The target is an Amphi-Trp domain-containing protein from Chloroflexota.

Target sequence: MSTKSELNLKGKSVKDQLLAVEEILKSITKTNSVEILTNEELLVKYIPPKAIEMKIKIKFKYKDDVWRITLERE

Starting nanobody (VHH): EVQLVESGGGLVQPGGSLRLSCAASGRISSKWDMAWFRQAPGQEREFVAGIISKIGYPLYADSVRGRFTNSRDNSKNTLYLQMNSLRAEDTAVYYCAAFKDGIVVGPRDPSDVDYWGQGTLVTVSS

Computed backbone of the complex, before any changes:
């Protein structure tokens, strides 16, 4: 059984958003998943290469000027 | 309805090169994300390379980074994969994939793909 949580990073500085992402990537396990909301394109470029390297499944979509990035360990 | 048709596969020796094409037709949008996956015998399909359409950003699996180049011609709705320095481990059926609602990247789940192509076989053997 997995736990799913949502983290809204909109409005935070780019630096704070990147720090939060680093913590999420370190903490994600097979029993949880995290959905990140951001309006920062830099996160969209930063997260996927890191997730691929760490073998974390990612999904992202864009709607209404918001990126929704889902991270899940398989 | 959307159709994806891969081409460019074949037999090549180690160290060789191939260029794959995926022609998309039907009600496809240039805003959809597209990617290449591959499946070797006895293995799950795995992500190889993709493009985040909204920002034109290419992604690569670690095993192919530096050797493969992914690109997309939106005017032709065609996705390309230039494969250089091919290895025996690259032998697989290569599939084009399209995503209406955002690319999915990970080690396992082809069920998150909206449209698959039929596949093109790449064999790397001496």
């Amino acid at each position: 059984m997995s736990t799913k949580s949502e983290l809204n990073l909109k409005g935070k500085s780019v630096k704070d958003q990147l720090l939060a992402v680093e913590e999420i990537l370190k903490s994600i396990t097979k029993t949880n998943s995290v959905e990140i909301l951001t309006n920062e394109e830099l996160l969209v470029k930063y997260i996927p290469p890191k997730a691929i390297e760490m073998k974390i499944k990612i999904k992202f979509k864009y709607k209404d000027d918001v990126w929704r990035i889902t991270l899940e360990r398989e | 309805e959307v159709q994806l048709v891969e081409s460019g596969g074949g037999l090549v020796q180690p160290g060789g090169s191939l260029r794959l094409s995926c022609a998309a037709s039907g009600r496809i949008s240039s805003k959809w994300d597209m990617a290449w996956f591959r499946q070797a015998p006895g293995q799950e399909r795995e992500f190889v390379a993709g493009i985040i359409s909204k920002i034109g950003y290419p992604l690569y699996a670690d095993s192919v980074r530096g050797r493969f180049t992914n690109s997309r011609d939106n005017s032709k709705n065609t996705l390309y994969l230039q494969m250089n320095s091919l290895r025996a481990e690259d032998t697989a059926v290569y599939y084009c994939a399209a995503f209406k609602d955002g690319i999915v990247v990970g080690p396992r789940d082809p069920s998150d793909v909206d449209y698959w192509g039929q596949g093109t076989l790449v064999t790397v053997s001496s």

All structures and binding effects described here were computed rather than measured.

The first mutant was P107E, at a CDR3 proline that only grazed target Glu74. Predicted binding was sharply reduced, and the starting design remained the baseline. The mutant could not be placed reliably on the target, so there were no trustworthy contacts to explain the loss.

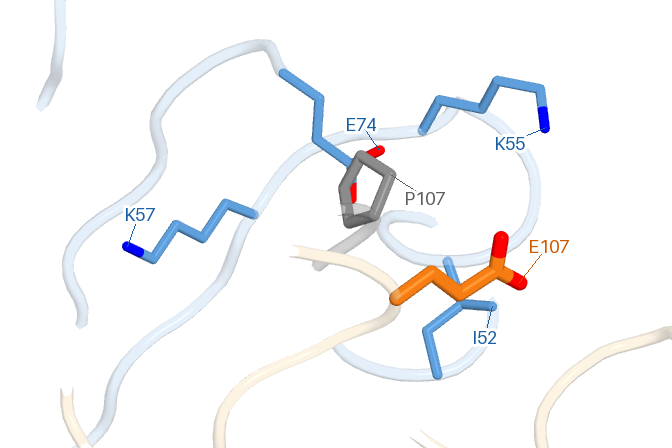
P107E with target Ile52, Lys55, Lys57 and Glu74, showing the old side chain in gray, the new one in orange and the target's residues in blue. Dashes in these pictures mark polar contacts in a single prediction; the discussion ignores those that don't recur across predictions.

R108G removed the neighbouring CDR3 arginine, which lay against target Glu74 and formed a salt bridge with it. The replacement was predicted to improve binding and became the new baseline. Gly108 hardly reached Glu74, and a salt bridge between binder Asp112 and target Lys57 also disappeared. However, binder Pro107 now contacted target Lys55, and binder Tyr57 hydrogen-bonded to the backbone of target Lys45. Dropping the long side chain may have let the nanobody settle better, outweighing the salt bridges, which often contribute little when exposed to water.

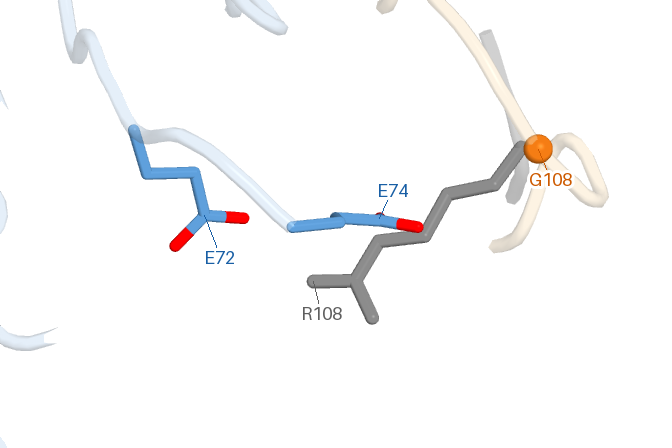
R108G beside target Glu72 and Glu74.

In CDR2, L59Y replaced a leucine resting on target Pro48. This mutant underperformed in silico. The tyrosine kept that contact and hydrogen-bonded to the backbone of target Val44, but binder Tyr57 lost its bond to target Lys45. The larger ring may have disturbed its neighbours, and leucine stayed.

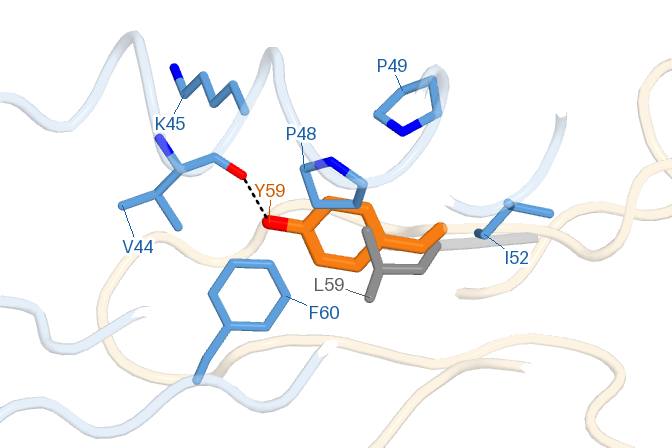
L59Y with target Val44, Lys45, Pro48, Pro49, Ile52 and Phe60.

V105W changed a CDR3 valine that touched target Ile52 and Ile58 and made a main-chain hydrogen bond with the latter. The result was a large predicted loss. Tryptophan retained that bond and the target Ile52 contact but no longer packed against Ile58, while binder Ile103 lost its main-chain bond to target Phe60. The bulky indole probably pushed the loop away from the target strand.

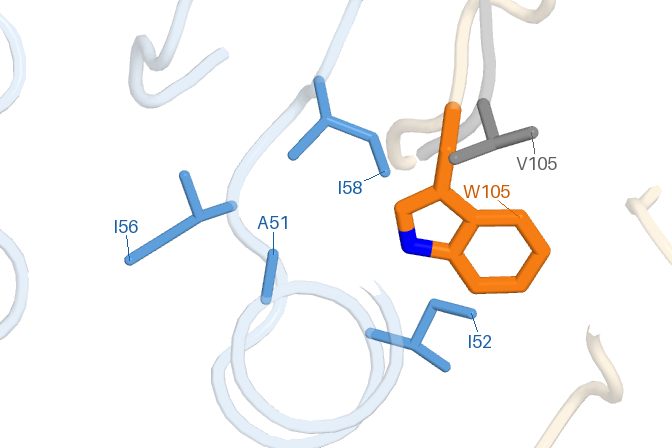
V105W among target Ala51, Ile52, Ile56 and Ile58.

Next came Y57E, at the CDR2 tyrosine that lay along target Lys45 and bonded to its backbone. Predicted binding was essentially unchanged, so the baseline kept tyrosine. Glutamate still touched Lys45 but lacked the hydrogen bond, a loss that attraction to the lysine's positive charge may have offset.

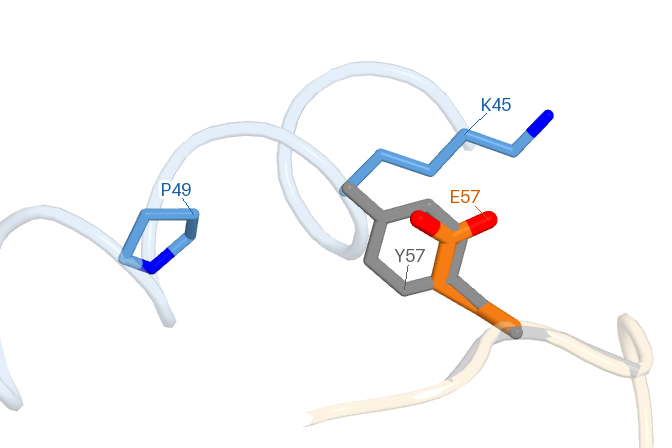
Y57E near target Lys45 and Pro49.

I55E replaced a CDR2 isoleucine nestled against Glu41, Val44 and Lys45 on a target helix. It was predicted to be strongly deleterious. Of those partners, the new glutamate kept only Glu41, bringing two negative charges together. Repulsion and lost hydrophobic packing likely both contributed.

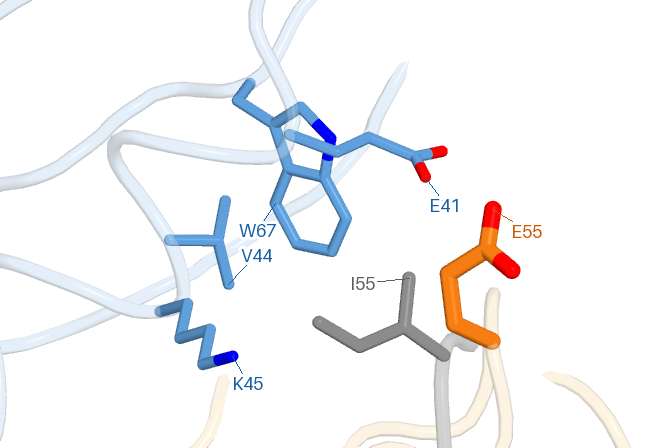
I55E with target Glu41, Val44, Lys45 and Trp67.

D109A removed a CDR3 carboxylate that just brushed target Lys57. This mutant outperformed the baseline in silico, and the replacement was carried forward alongside R108G. Alanine made equally little contact, but binder Asp112 regained its salt bridge with that lysine. The benefit therefore seemed indirect, perhaps because a competing negative charge was gone.

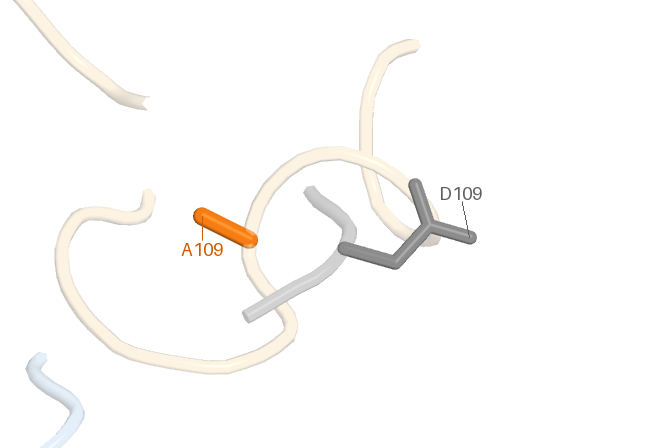
D109A, with the previous binder laid onto the new pose and no target residue close enough to be drawn.

V104K put lysine in place of a CDR3 valine that packed against Lys57 and Lys59 on the target strand. It was predicted to impair binding severely. The new side chain lost target Lys57 and sat close to the positive charge of target Lys59, making repulsion a likely part of the penalty.

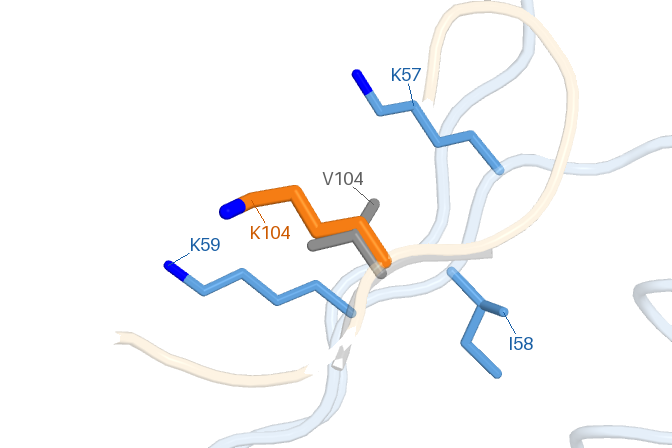
V104K opposite target Lys57, Ile58 and Lys59.

Back in CDR2, K54R exchanged a lysine lying against target Tyr62 and Trp67. The replacement was predicted to be neutral and was not kept. Arginine touched the same rings, suggesting that either long, positively charged side chain suited this aromatic patch.

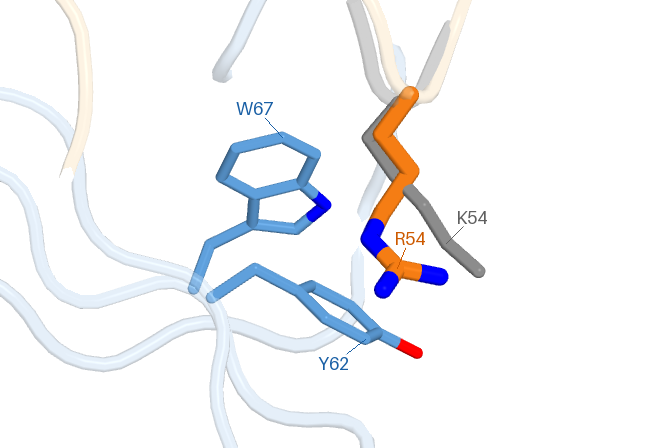
K54R beside target Tyr62 and Trp67.

V104T revisited the valine contacting target Lys57 and Lys59. It performed about as well as the baseline in silico, and valine remained. Threonine packed against only the first lysine, while binder Asp101 gained a backbone hydrogen bond to the second. Threonine shares valine's size and branching at the beta carbon, a shape that favors an extended backbone and may explain the tolerance.

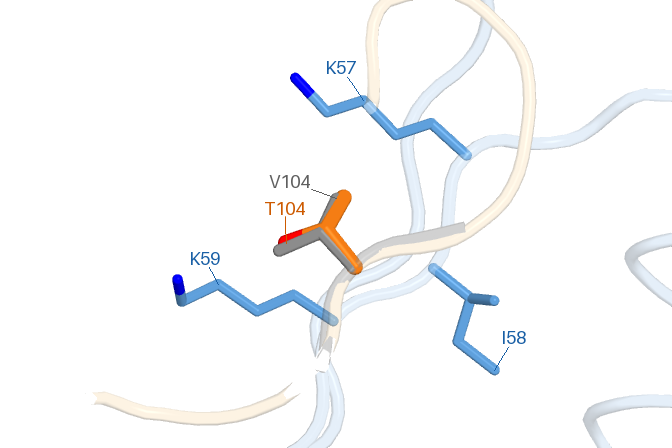
V104T with target Lys57, Ile58 and Lys59.

With V104N, asparagine took that valine's place against the same two target lysines. Predicted binding was reduced. Both contacts survived, so they did not explain the difference. Asparagine lacks beta branching and is a poorer strand former, which could matter where the loop pairs with the target.

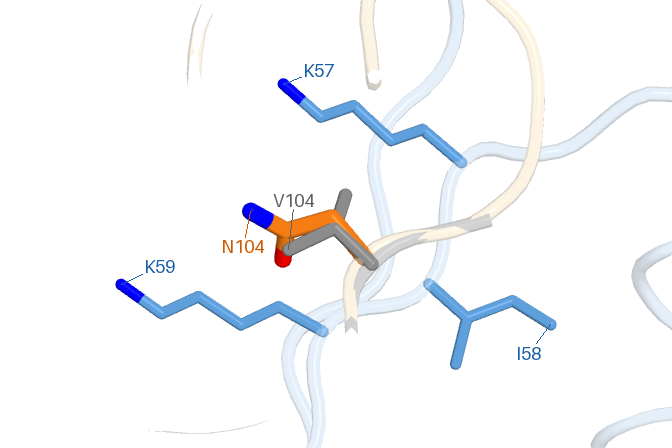
V104N alongside target Lys57, Ile58 and Lys59.

G102A added a methyl group to a CDR3 glycine that made only glancing contact with target Phe60. This was predicted to impair binding. Alanine packed against target Phe60 and Lys61, but binder Asp101 lost both its packing and its salt bridge with Lys61. Even this small addition apparently displaced a more useful interaction.

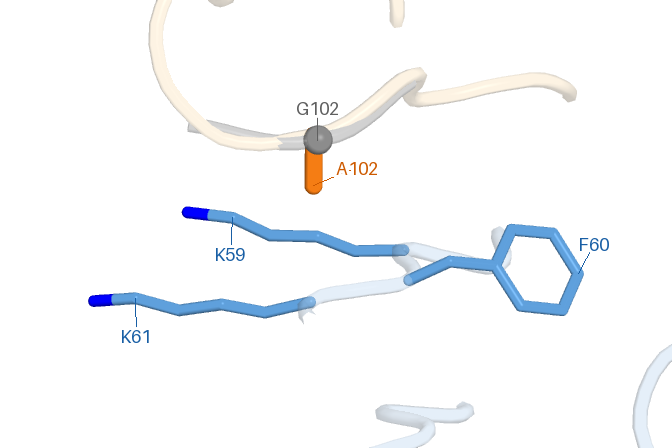
G102A near target Lys59, Phe60 and Lys61.

V104M introduced a longer, flexible side chain where valine met target Lys57 and Lys59. The outcome was a predicted loss. Methionine touched both lysines, and binder Asp101 gained a backbone hydrogen bond to target Lys59, so the contacts offered no clear cause. Together with the threonine result, this suggested that compact, branched shape mattered more than hydrophobicity.

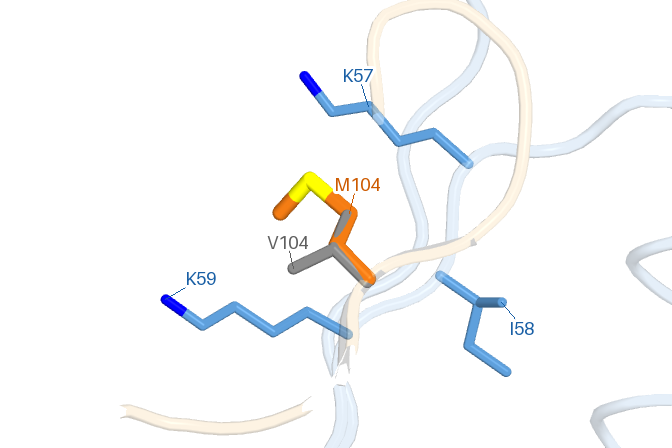
V104M facing target Lys57, Ile58 and Lys59.

G108N replaced the glycine introduced earlier, which now lay at the very edge of contact with target Lys57 and Glu74. Predicted binding stayed about the same, and glycine was retained. Asparagine was similarly peripheral, although binder Asp62 picked up a contact with target Glu53. The earlier gain at this position thus probably came from removing arginine rather than from anything unique to glycine.

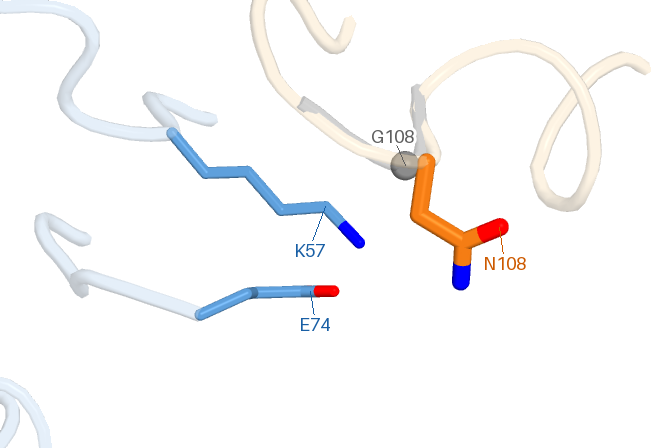
G108N with target Lys57 and Glu74.

V105Y placed tyrosine at the valine that packed against target Ile52 and Ile58. It was predicted to be deleterious. Tyrosine preserved those contacts and the main-chain bond to Ile58, and also reached target Pro48 and Phe60, so lost contacts could not account for the result. As with tryptophan, fitting a large ring here may have strained the interface.

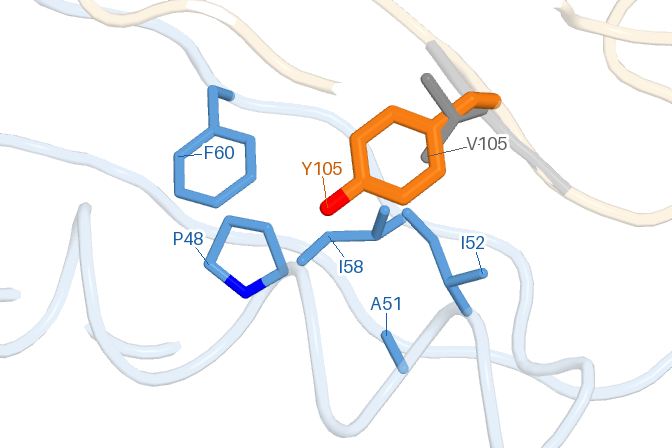
V105Y among target Pro48, Ala51, Ile52, Ile58 and Phe60.

V104Y brought an aromatic ring to the valine's site against target Lys57 and Lys59. The mutant underperformed the baseline in silico. Tyrosine contacted both lysines and hydrogen-bonded to the latter, but binder Tyr57 lost its bond to the backbone of target Lys45. The ring may have shifted the binder, and the result again fit a preference for a small, beta-branched residue.

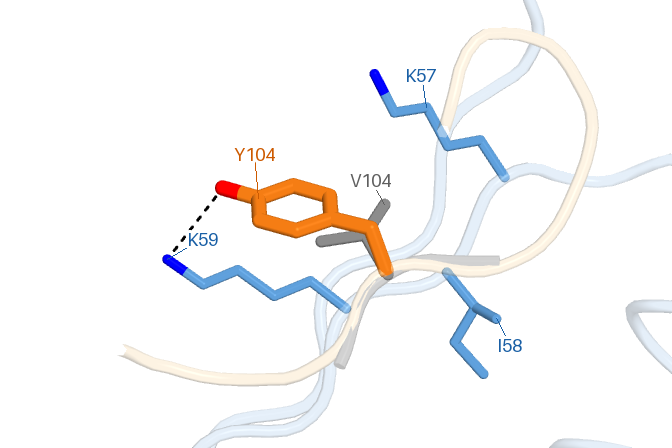
V104Y beside target Lys57, Ile58 and Lys59.

P107N replaced the CDR3 proline, which in this baseline rested against target Lys55, Lys57 and Glu74. Predicted binding was reduced. Asparagine kept only the Glu74 contact. Proline's ring probably supplied both a packing surface and a constraint on the loop, which would also fit the loss seen with glutamate.

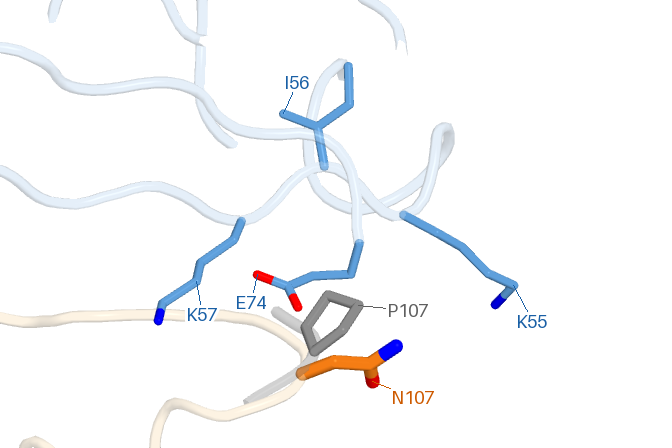
P107N with target Lys55, Ile56, Lys57 and Glu74.

The best design overall carried R108G and D109A. It far outperformed the starting nanobody in silico, though its interface was predicted with only moderate confidence.

Final sequence: EVQLVESGGGLVQPGGSLRLSCAASGRISSKWDMAWFRQAPGQEREFVAGIISKIGYPLYADSVRGRFTNSRDNSKNTLYLQMNSLRAEDTAVYYCAAFKDGIVVGPGAPSDVDYWGQGTLVTVSS

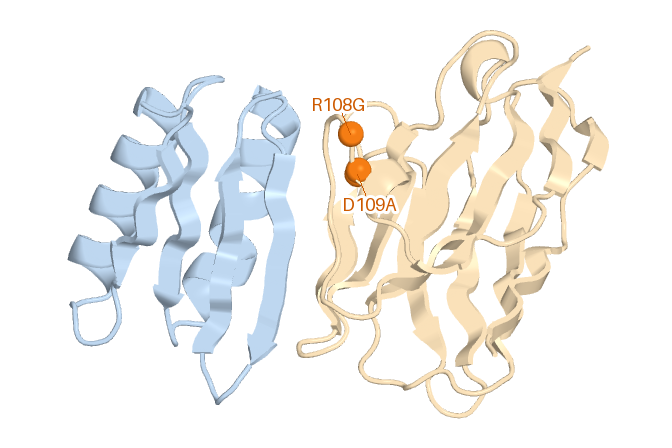
The whole final complex, with the target in pale blue, the binder in pale orange and the R108G and D109A sites as orange spheres.

Against this target, the predictions favor a CDR3 that pairs backbone to backbone with the target strand, through binder Ile103 with target Phe60 and binder Val105 with target Ile58. They favor compact residues along that stretch of the binder: glycine at 102, valine or threonine at 104, and valine rather than an aromatic at 105. Binder Asp101 and Asp112 complement target Lys61 and Lys57, respectively. Binder Pro107 is best kept, followed by glycine or asparagine rather than arginine at 108, and alanine rather than aspartate at 109.

In CDR2, the modelled interface favors hydrophobic Ile55 and Leu59 against the target's helical surface, and accepts tyrosine or glutamate at 57 and lysine or arginine at 54. Binder Ile52 also rests on target Phe60 and Trp67, though it was never varied. The predictions argue against a negative charge facing target Glu41, a positive charge facing target Lys59, and extra bulk along the paired strand, even when it adds contacts.